Substitutions in a nanobody designed against a bacterial glutaredoxin domain

The target was a bacterial glutaredoxin domain-containing protein, represented by this sequence: MKNPILYTARGCKFCPDVKSYAELAGVELDVVRLSESNPHGLRSAPAIEHKGEIYIGIDDCAAFIRRYAKEAA

The starting binder was a nanobody (VHH) of 118 residues: EVQLVESGGGLVQPGRSLTLSCAASGFTVYDNNMGWYRQAPGKQRELVAAILRRLTYDADSVKGRFTISRDNAKNSIYLQMNSLRPEDTALYYCARIADNFDAEADVWGQGTQVTVSS

Backbone model:
Amino acid sequence: MKNPILYTARGCKFCPDVKSYAELAGVELDVVRLSESNPHGLRSAPAIEHKGEIYIGIDDCAAFIRRYAKEAA
Amino acid sequence: EVQLVESGGGLVQPGRSLTLSCAASGFTVYDNNMGWYRQAPGKQRELVAAILRRLTYDADSVKGRFTISRDNAKNSIYLQMNSLRPEDTALYYCARIADNFDAEADVWGQGTQVTVSS
């Protein structure tokens, strides 16, 4: 089963928050730096990709994590 | 020395509210992830709520009823507990949460007792 992908960038002030939030919720994320791979042309981090859907910004990433954690429970 | 001191626990009736406080010394709450945990008799300690730089997390069992907050000027965190239920009876701990691993707490307070009973 493929983990959701968290896209990060150098200087992303709140990317650590999204990582910690996922850990607290028990959600494992694969972390990808946008400088290394940016298949969707994202202009900002944090962003989460899962099953073709993109969640941009800290609040949308947090909301996704909560929904994903409930589905995996 | 790093220390966390909880206060504000007590006996309250079901449906009432209570605010817990936690004063930190030896580090700043602003720079750290912080949390409230609880342990009921015969149960494992569980995370109740956490406050990160921008996000707050709450366990499903308390969602919508408990709110964590931070006052950087007082170097303190708080837990506002509304609509209290007998199941919320526990020893409540303030903790500092390590950044990079399994949400492990690395500093603990001694705890403050909350008892919800008629």
């Amino acid at each position: 089963m493929k983990n959701p992908i968290l896209y990060t960038a150098r200087g992303c002030k709140f990317c650590p928050d999204v990582k910690s939030y996922a850990e607290l919720a028990g959600v494992e994320l694969d972390v990808v730096r946008l400088s290394e791979s940016n298949p969707h042309g994202l202009r900002s981090a944090p962003a989460i990709e899962h099953k073709g859907e993109i969640y941009i910004g800290i609040d949308d990433c947090a909301a996704f994590i909560r929904r994903y954690a409930k589905e995996a429970a | 020395e790093v220390q966390l001191v909880e206060s504000g626990g007590g006996l309250v009736q079901p449906g009432r509210s209570l605010t817990l406080s936690c004063a930190a010394s030896g580090f700043t709450v602003y720079d750290n992830n912080m949390g409230w945990y609880r342990q009921a008799p015969g149960k494992q300690r569980e995370l109740v709520a956490a406050i990160l730089r921008r996000l707050t997390y709450d366990a499903d069992s308390v969602k919508g009823r408990f709110t964590i907050s931070r006052d950087n000027a007082k170097n303190s965190i708080y837990l506002q507990m509304n609509s209290l239920r007998p199941e919320d009876t526990a020893l409540y701990y303030c903790a500092r949460i390590a950044d990079n691993f399994d949400a492990e707490a690395d500093v603990w307070g001694q705890g403050t007792q909350v008892t919800v009973s008629s």

The site lay mostly on the target's helices. With each chain numbered sequentially, binder residues L52, L55 and Y57 in CDR2 covered a largely hydrophobic surface that included target Y21, L24, A25, I58 and A62. Target D17 formed hydrogen bonds with the backbone of binder residues 53 to 55, and target R66 formed salt bridges with binder D58 and D60. CDR3 lay beside target E23 and L24.

All structures and outcomes here were computed, and none was tested by experiment. Each trial altered the best design so far, called the template, and was compared with it.

In trial 1, F101R in the binder was predicted to strengthen binding. Both side chains at this CDR3 position only grazed target E23, while binder R54 gained a salt bridge to target D59. A positive charge may have suited the nearby glutamate better than an aromatic ring did. The variant became the template.

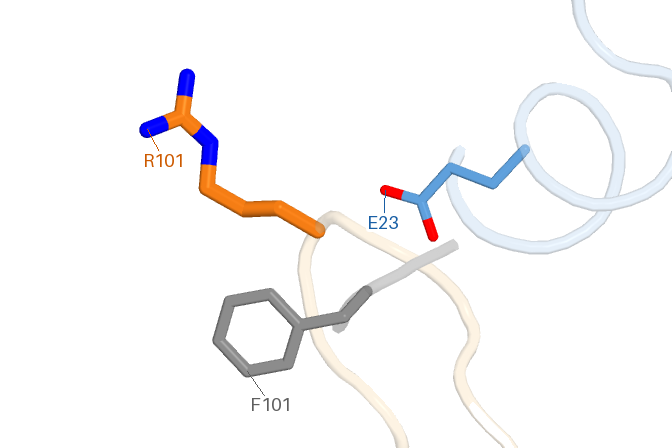
F101R beside target E23, with the old side chain in gray, the new one in orange and the target in blue. Throughout, dashed lines are the polar contacts of just the one model drawn; the text follows the consensus of the predictions, so the two can differ.

Following L55Y/I97L in trial 2, the modelled complex was far less stable. Binder L55 had nestled against target D17, Y21, I58 and A62, whereas I97 in CDR3 had only brushed target L24. The variant could not be placed reliably. Tyrosine may have been too bulky for the leucine's space, but the two substitutions were not tested separately.

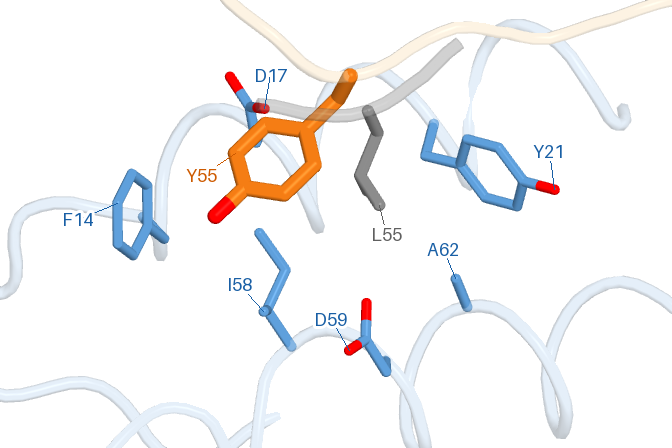
L55Y laid onto the template's pose, among target F14, D17, Y21, I58, D59 and A62.

Following N100K in trial 3, predicted binding was essentially unaltered. The CDR3 asparagine had no steady partner, and the lysine scarcely reached target E23. The added charge apparently found little to do, and the template was kept.

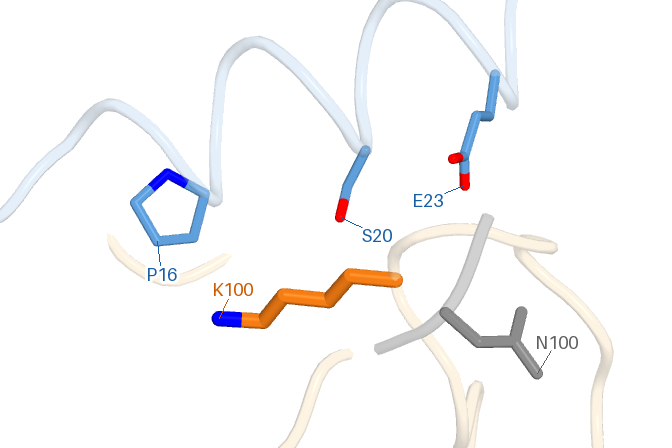
N100K near target P16, S20 and E23.

N100V, in trial 4, was likely a large setback. Although the asparagine had made no steady contact, valine left the binding mode uncertain, a result the contacts did not explain. Since lysine was tolerated, the loop may have been sensitive to a β-branched, nonpolar residue here.

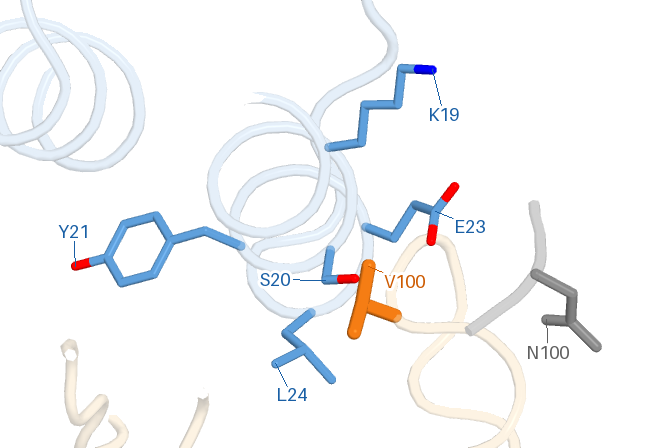
N100V laid onto the template's pose, near target K19, S20, Y21, E23 and L24.

In trial 5, R101Y in the binder was predicted to weaken binding. Tyrosine, like arginine, made only glancing contact with target E23. Arginine had now outranked two aromatic residues, which suggested that charge mattered more than packing at this position.

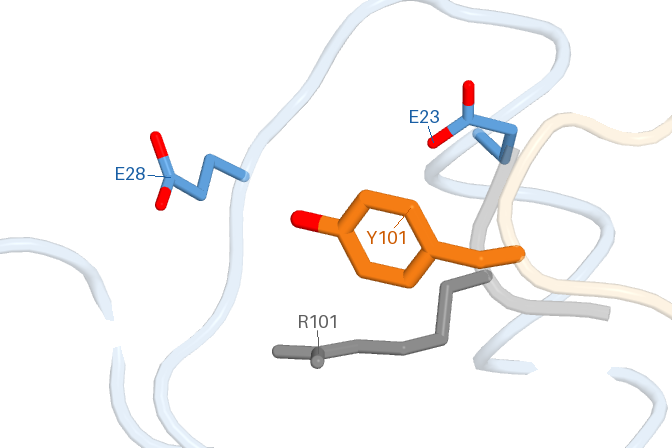
R101Y near target E23 and E28.

Following Y57D in trial 6, the complex was predicted to be far less stable. The CDR2 tyrosine had rested against target Y21, L24, A25 and R66, and with aspartate no dependable arrangement emerged. A short, charged side chain probably could not cover this surface, and burying it would have meant shedding tightly held water.

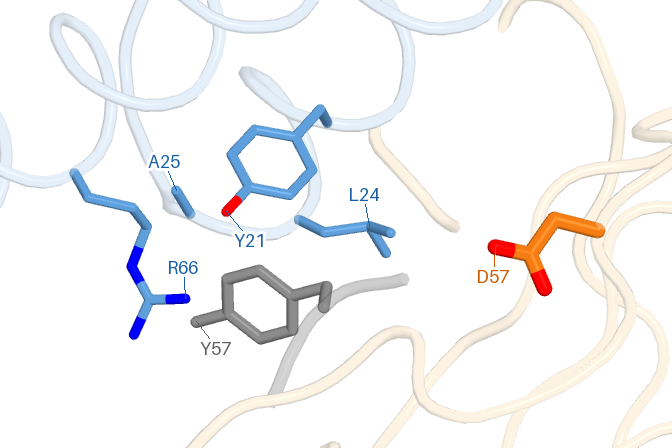
Y57D laid onto the template's pose, facing target Y21, L24, A25 and R66.

Following R54Y in trial 7, predicted binding was enhanced. The CDR2 arginine had lain against target F14 and I58 and paired with target D59. Tyrosine instead met target K13, F14 and D17, preserving the backbone hydrogen bond to D17. The fit of the ring seemingly outweighed the loss of both the salt bridge and the contact between binder R53 and target F14. R54Y joined F101R in the template.

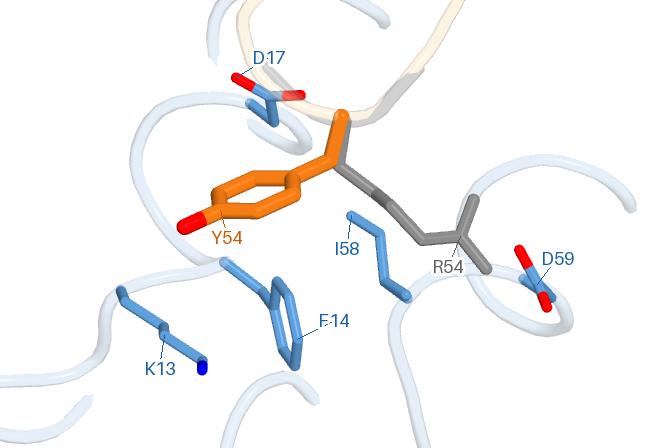
R54Y among target K13, F14, D17, I58 and D59.

E104R, in trial 8, was likely a wash. Neither glutamate nor arginine engaged the target steadily from this CDR3 position, which may explain why even a charge reversal mattered so little. The template stayed as it was.

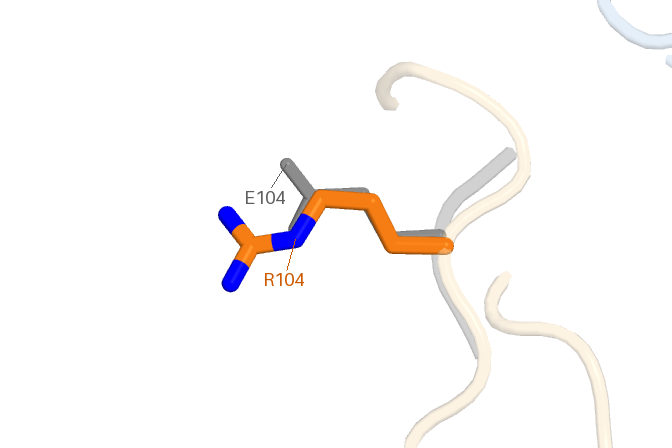
E104R, with no target residue close enough to be drawn.

In trial 9, A98S in the binder was predicted to leave binding about as it was. This CDR3 residue had no lasting target contact before or after, so the added hydroxyl presumably had nothing to offer the interface. It was not adopted.

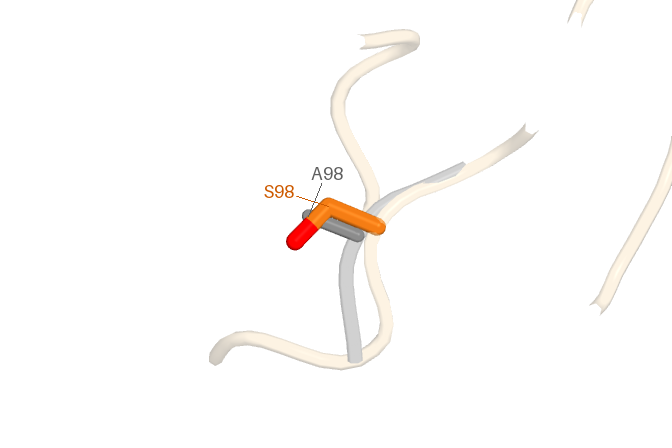
A98S, with no target residue near enough to appear.

Following L55S in trial 10, the modelled complex was far less stable. Serine kept the backbone hydrogen bond to target D17 and added another bond to that residue, but gave up the leucine's packing against target D17, Y21, I58 and A62. Binder Y57 also lost contact with target R66, and binder K63 brought a like charge close to that arginine. The new polar bond appeared to be poor compensation for the hydrophobic contact.

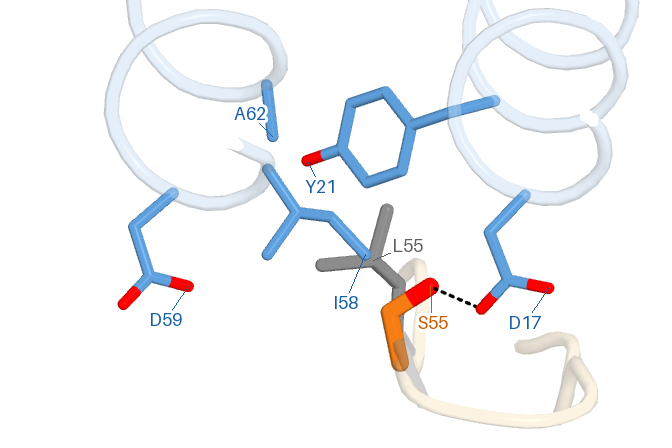
L55S among target D17, Y21, I58, D59 and A62.

Following L52H in trial 11, predicted binding was sharply reduced. The CDR2 leucine had fitted against target D17, S20, Y21 and L24, along one face of a helix, and the variant had no trustworthy position on the target. The flat, polar histidine ring was probably a poor substitute for an aliphatic side chain there.

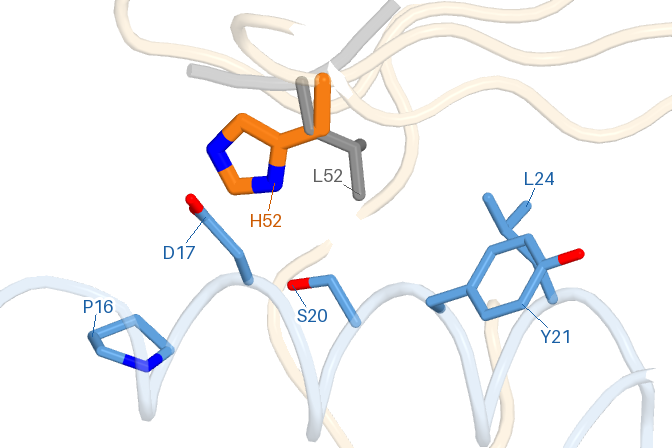
L52H beside target P16, D17, S20, Y21 and L24.

D102R/E104R, in trial 12, was likely an improvement. Binder D102 had grazed target E23, binder E104 had lacked a steady partner, and neither new arginine held a target contact. Elsewhere in CDR3, however, N100 gained hydrogen bonds to target S20 and E23 and settled against S20. Binder N33 lost a hydrogen bond to target S20, and binder L47 lost its contact with target L24.

Removing negative charge near target E23 may have let the loop sit more favorably. E104R alone had made little difference, which pointed to D102R, acting either by itself or with its partner. Both substitutions entered the template.

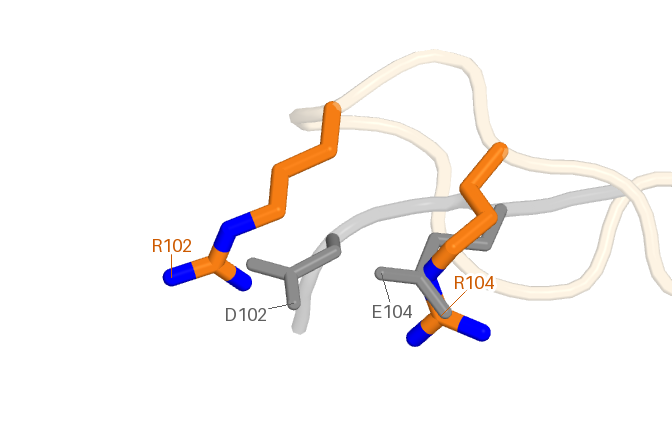
D102R/E104R, with the old binder laid onto the new pose and no target residue close enough to be drawn.

In trial 13, L52I/Y57W in the binder was predicted to weaken binding. Isoleucine retained the leucine's partners. Tryptophan kept only the packing against target L24, losing target Y21, A25 and R66 and the hydrogen bond that tyrosine had made to the L24 backbone. Binder R53 and Y54 both lost their backbone bonds to target D17, although R53 gained a salt bridge to it and replaced Y54 against target F14. Either substitution could have displaced CDR2.

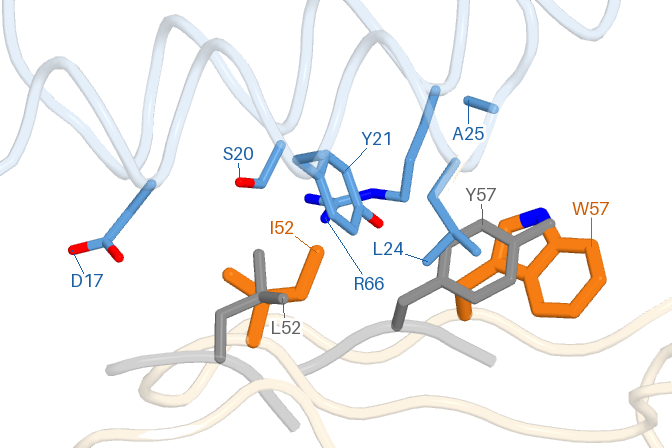
L52I/Y57W against target D17, S20, Y21, L24, A25 and R66.

Following A50Y/Y57M in trial 14, the complex was predicted to be less stable. In CDR2, A50 had touched target L24, and the larger tyrosine also reached target Y21. Methionine kept target Y21 and R66 but lost L24 and A25. Binder L52 also parted from target L24, and binder D58 lost its hydrogen bond and salt bridge to target R66. A ring at position 50 apparently could not stand in for the one at 57, though neither substitution was assessed alone.

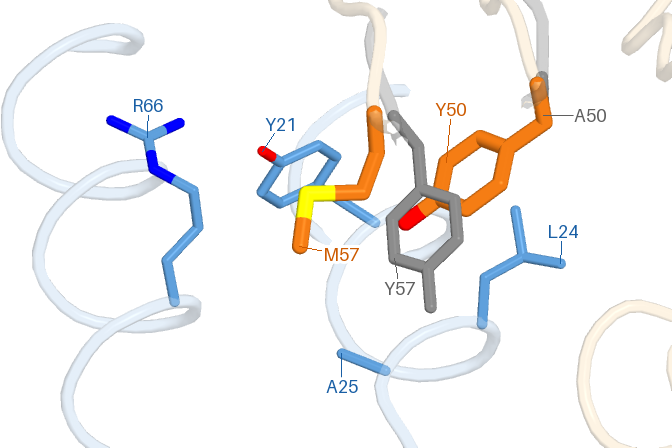
A50Y/Y57M against target Y21, L24, A25 and R66.

Following Y54N/Y57E in trial 15, predicted binding was greatly reduced. Binder Y54 had covered target F14 and D17, and binder Y57 the patch around target Y21 and L24. With both rings replaced by polar side chains, no convincing complex was obtained. Lost aromatic packing was a plausible cause, but the share of each position was unknown.

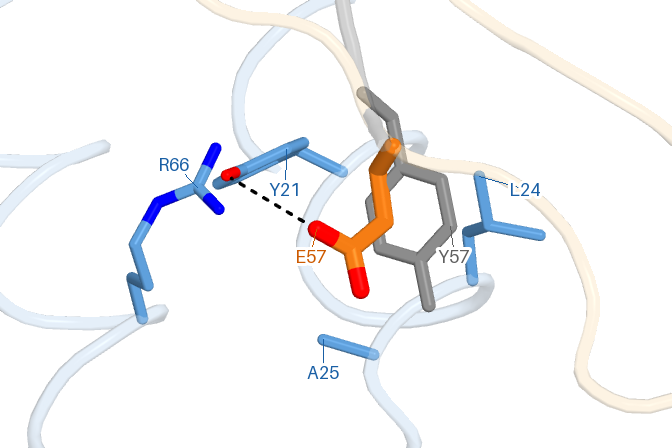
Y57E facing target Y21, L24, A25 and R66.

L52I/Y54R, in trial 16, was likely a large setback. Isoleucine again kept the leucine's partners, while arginine exchanged the tyrosine's contacts with target F14 and D17 for a salt bridge to target D59. Binder residues 53 to 55 all lost their backbone bonds to target D17. A new salt bridge from binder R53 to that aspartate and a backbone bond between binder T56 and target Y21 did not seem to compensate. Both variants containing L52I had disturbed the bonding around target D17, which cast suspicion on isoleucine without isolating its effect.

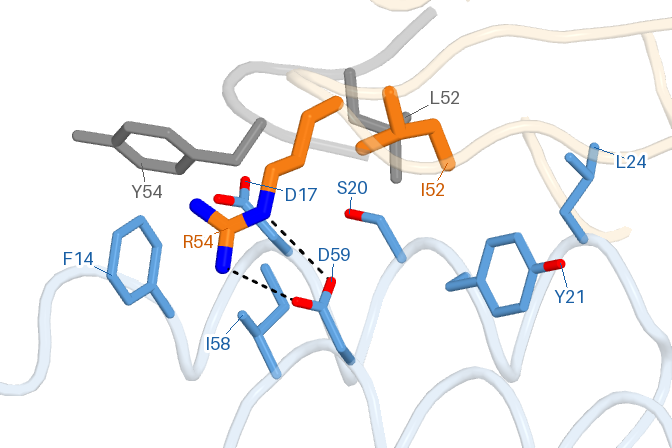
L52I/Y54R among target F14, D17, S20, Y21, L24, I58 and D59.

In trial 17, Y57R in the binder was predicted to weaken binding severely. Tyrosine had supplied both broad packing and a hydrogen bond to the backbone of target L24, and the placement of the arginine variant was uncertain. Arginine probably matched the nonpolar patch poorly and may also have been repelled by target R66.

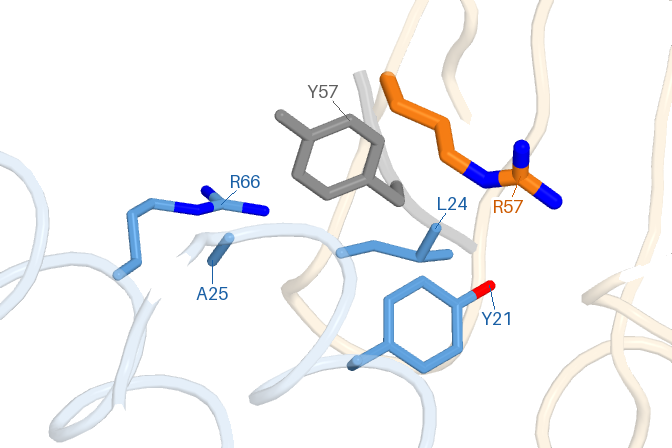
Y57R facing target Y21, L24, A25 and R66.

The best design overall was the template from trial 12, which carried R54Y/F101R/D102R/E104R. It ranked far above the start, and its interface was predicted with confidence. Its sequence was: EVQLVESGGGLVQPGRSLTLSCAASGFTVYDNNMGWYRQAPGKQRELVAAILRYLTYDADSVKGRFTISRDNAKNSIYLQMNSLRPEDTALYYCARIADNRRARADVWGQGTQVTVSS

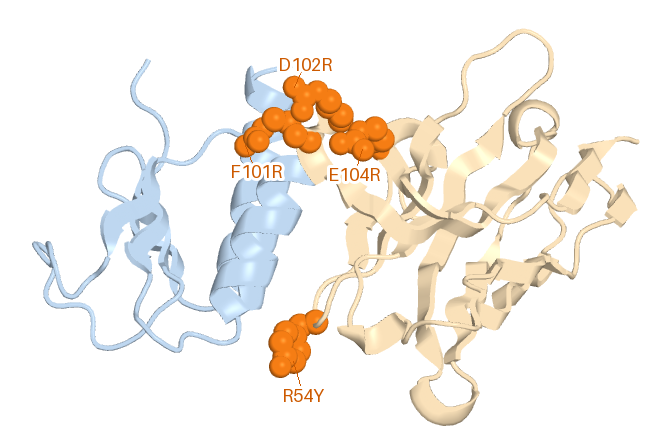
The whole final complex, with the target in pale blue, the binder in pale orange and the side chains that differ from the start as orange spheres.

The predictions favored a binder whose CDR2 carried the interface. This meant leucine at 52 against the target helix bearing S20, Y21 and L24, leucine at 55 against target Y21, I58 and A62, tyrosine at 54 against target F14, and tyrosine at 57 across target Y21, L24, A25 and R66. Around this packing, the best design kept the backbone of binder residues 53 to 55 bonded to target D17, and the acidic binder residues D58 and D60 paired with target R66. In CDR3, the predictions favored a more positive loop, with asparagine at 100 bonding to target S20 and E23 and arginine at 101 forming a salt bridge to target E23. They disfavored histidine at binder position 52, serine at 55, either charge at 57, valine at 100 and aromatic residues at 101, along with combinations that replaced Y57, enlarged L55 or drew the CDR2 backbone away from target D17.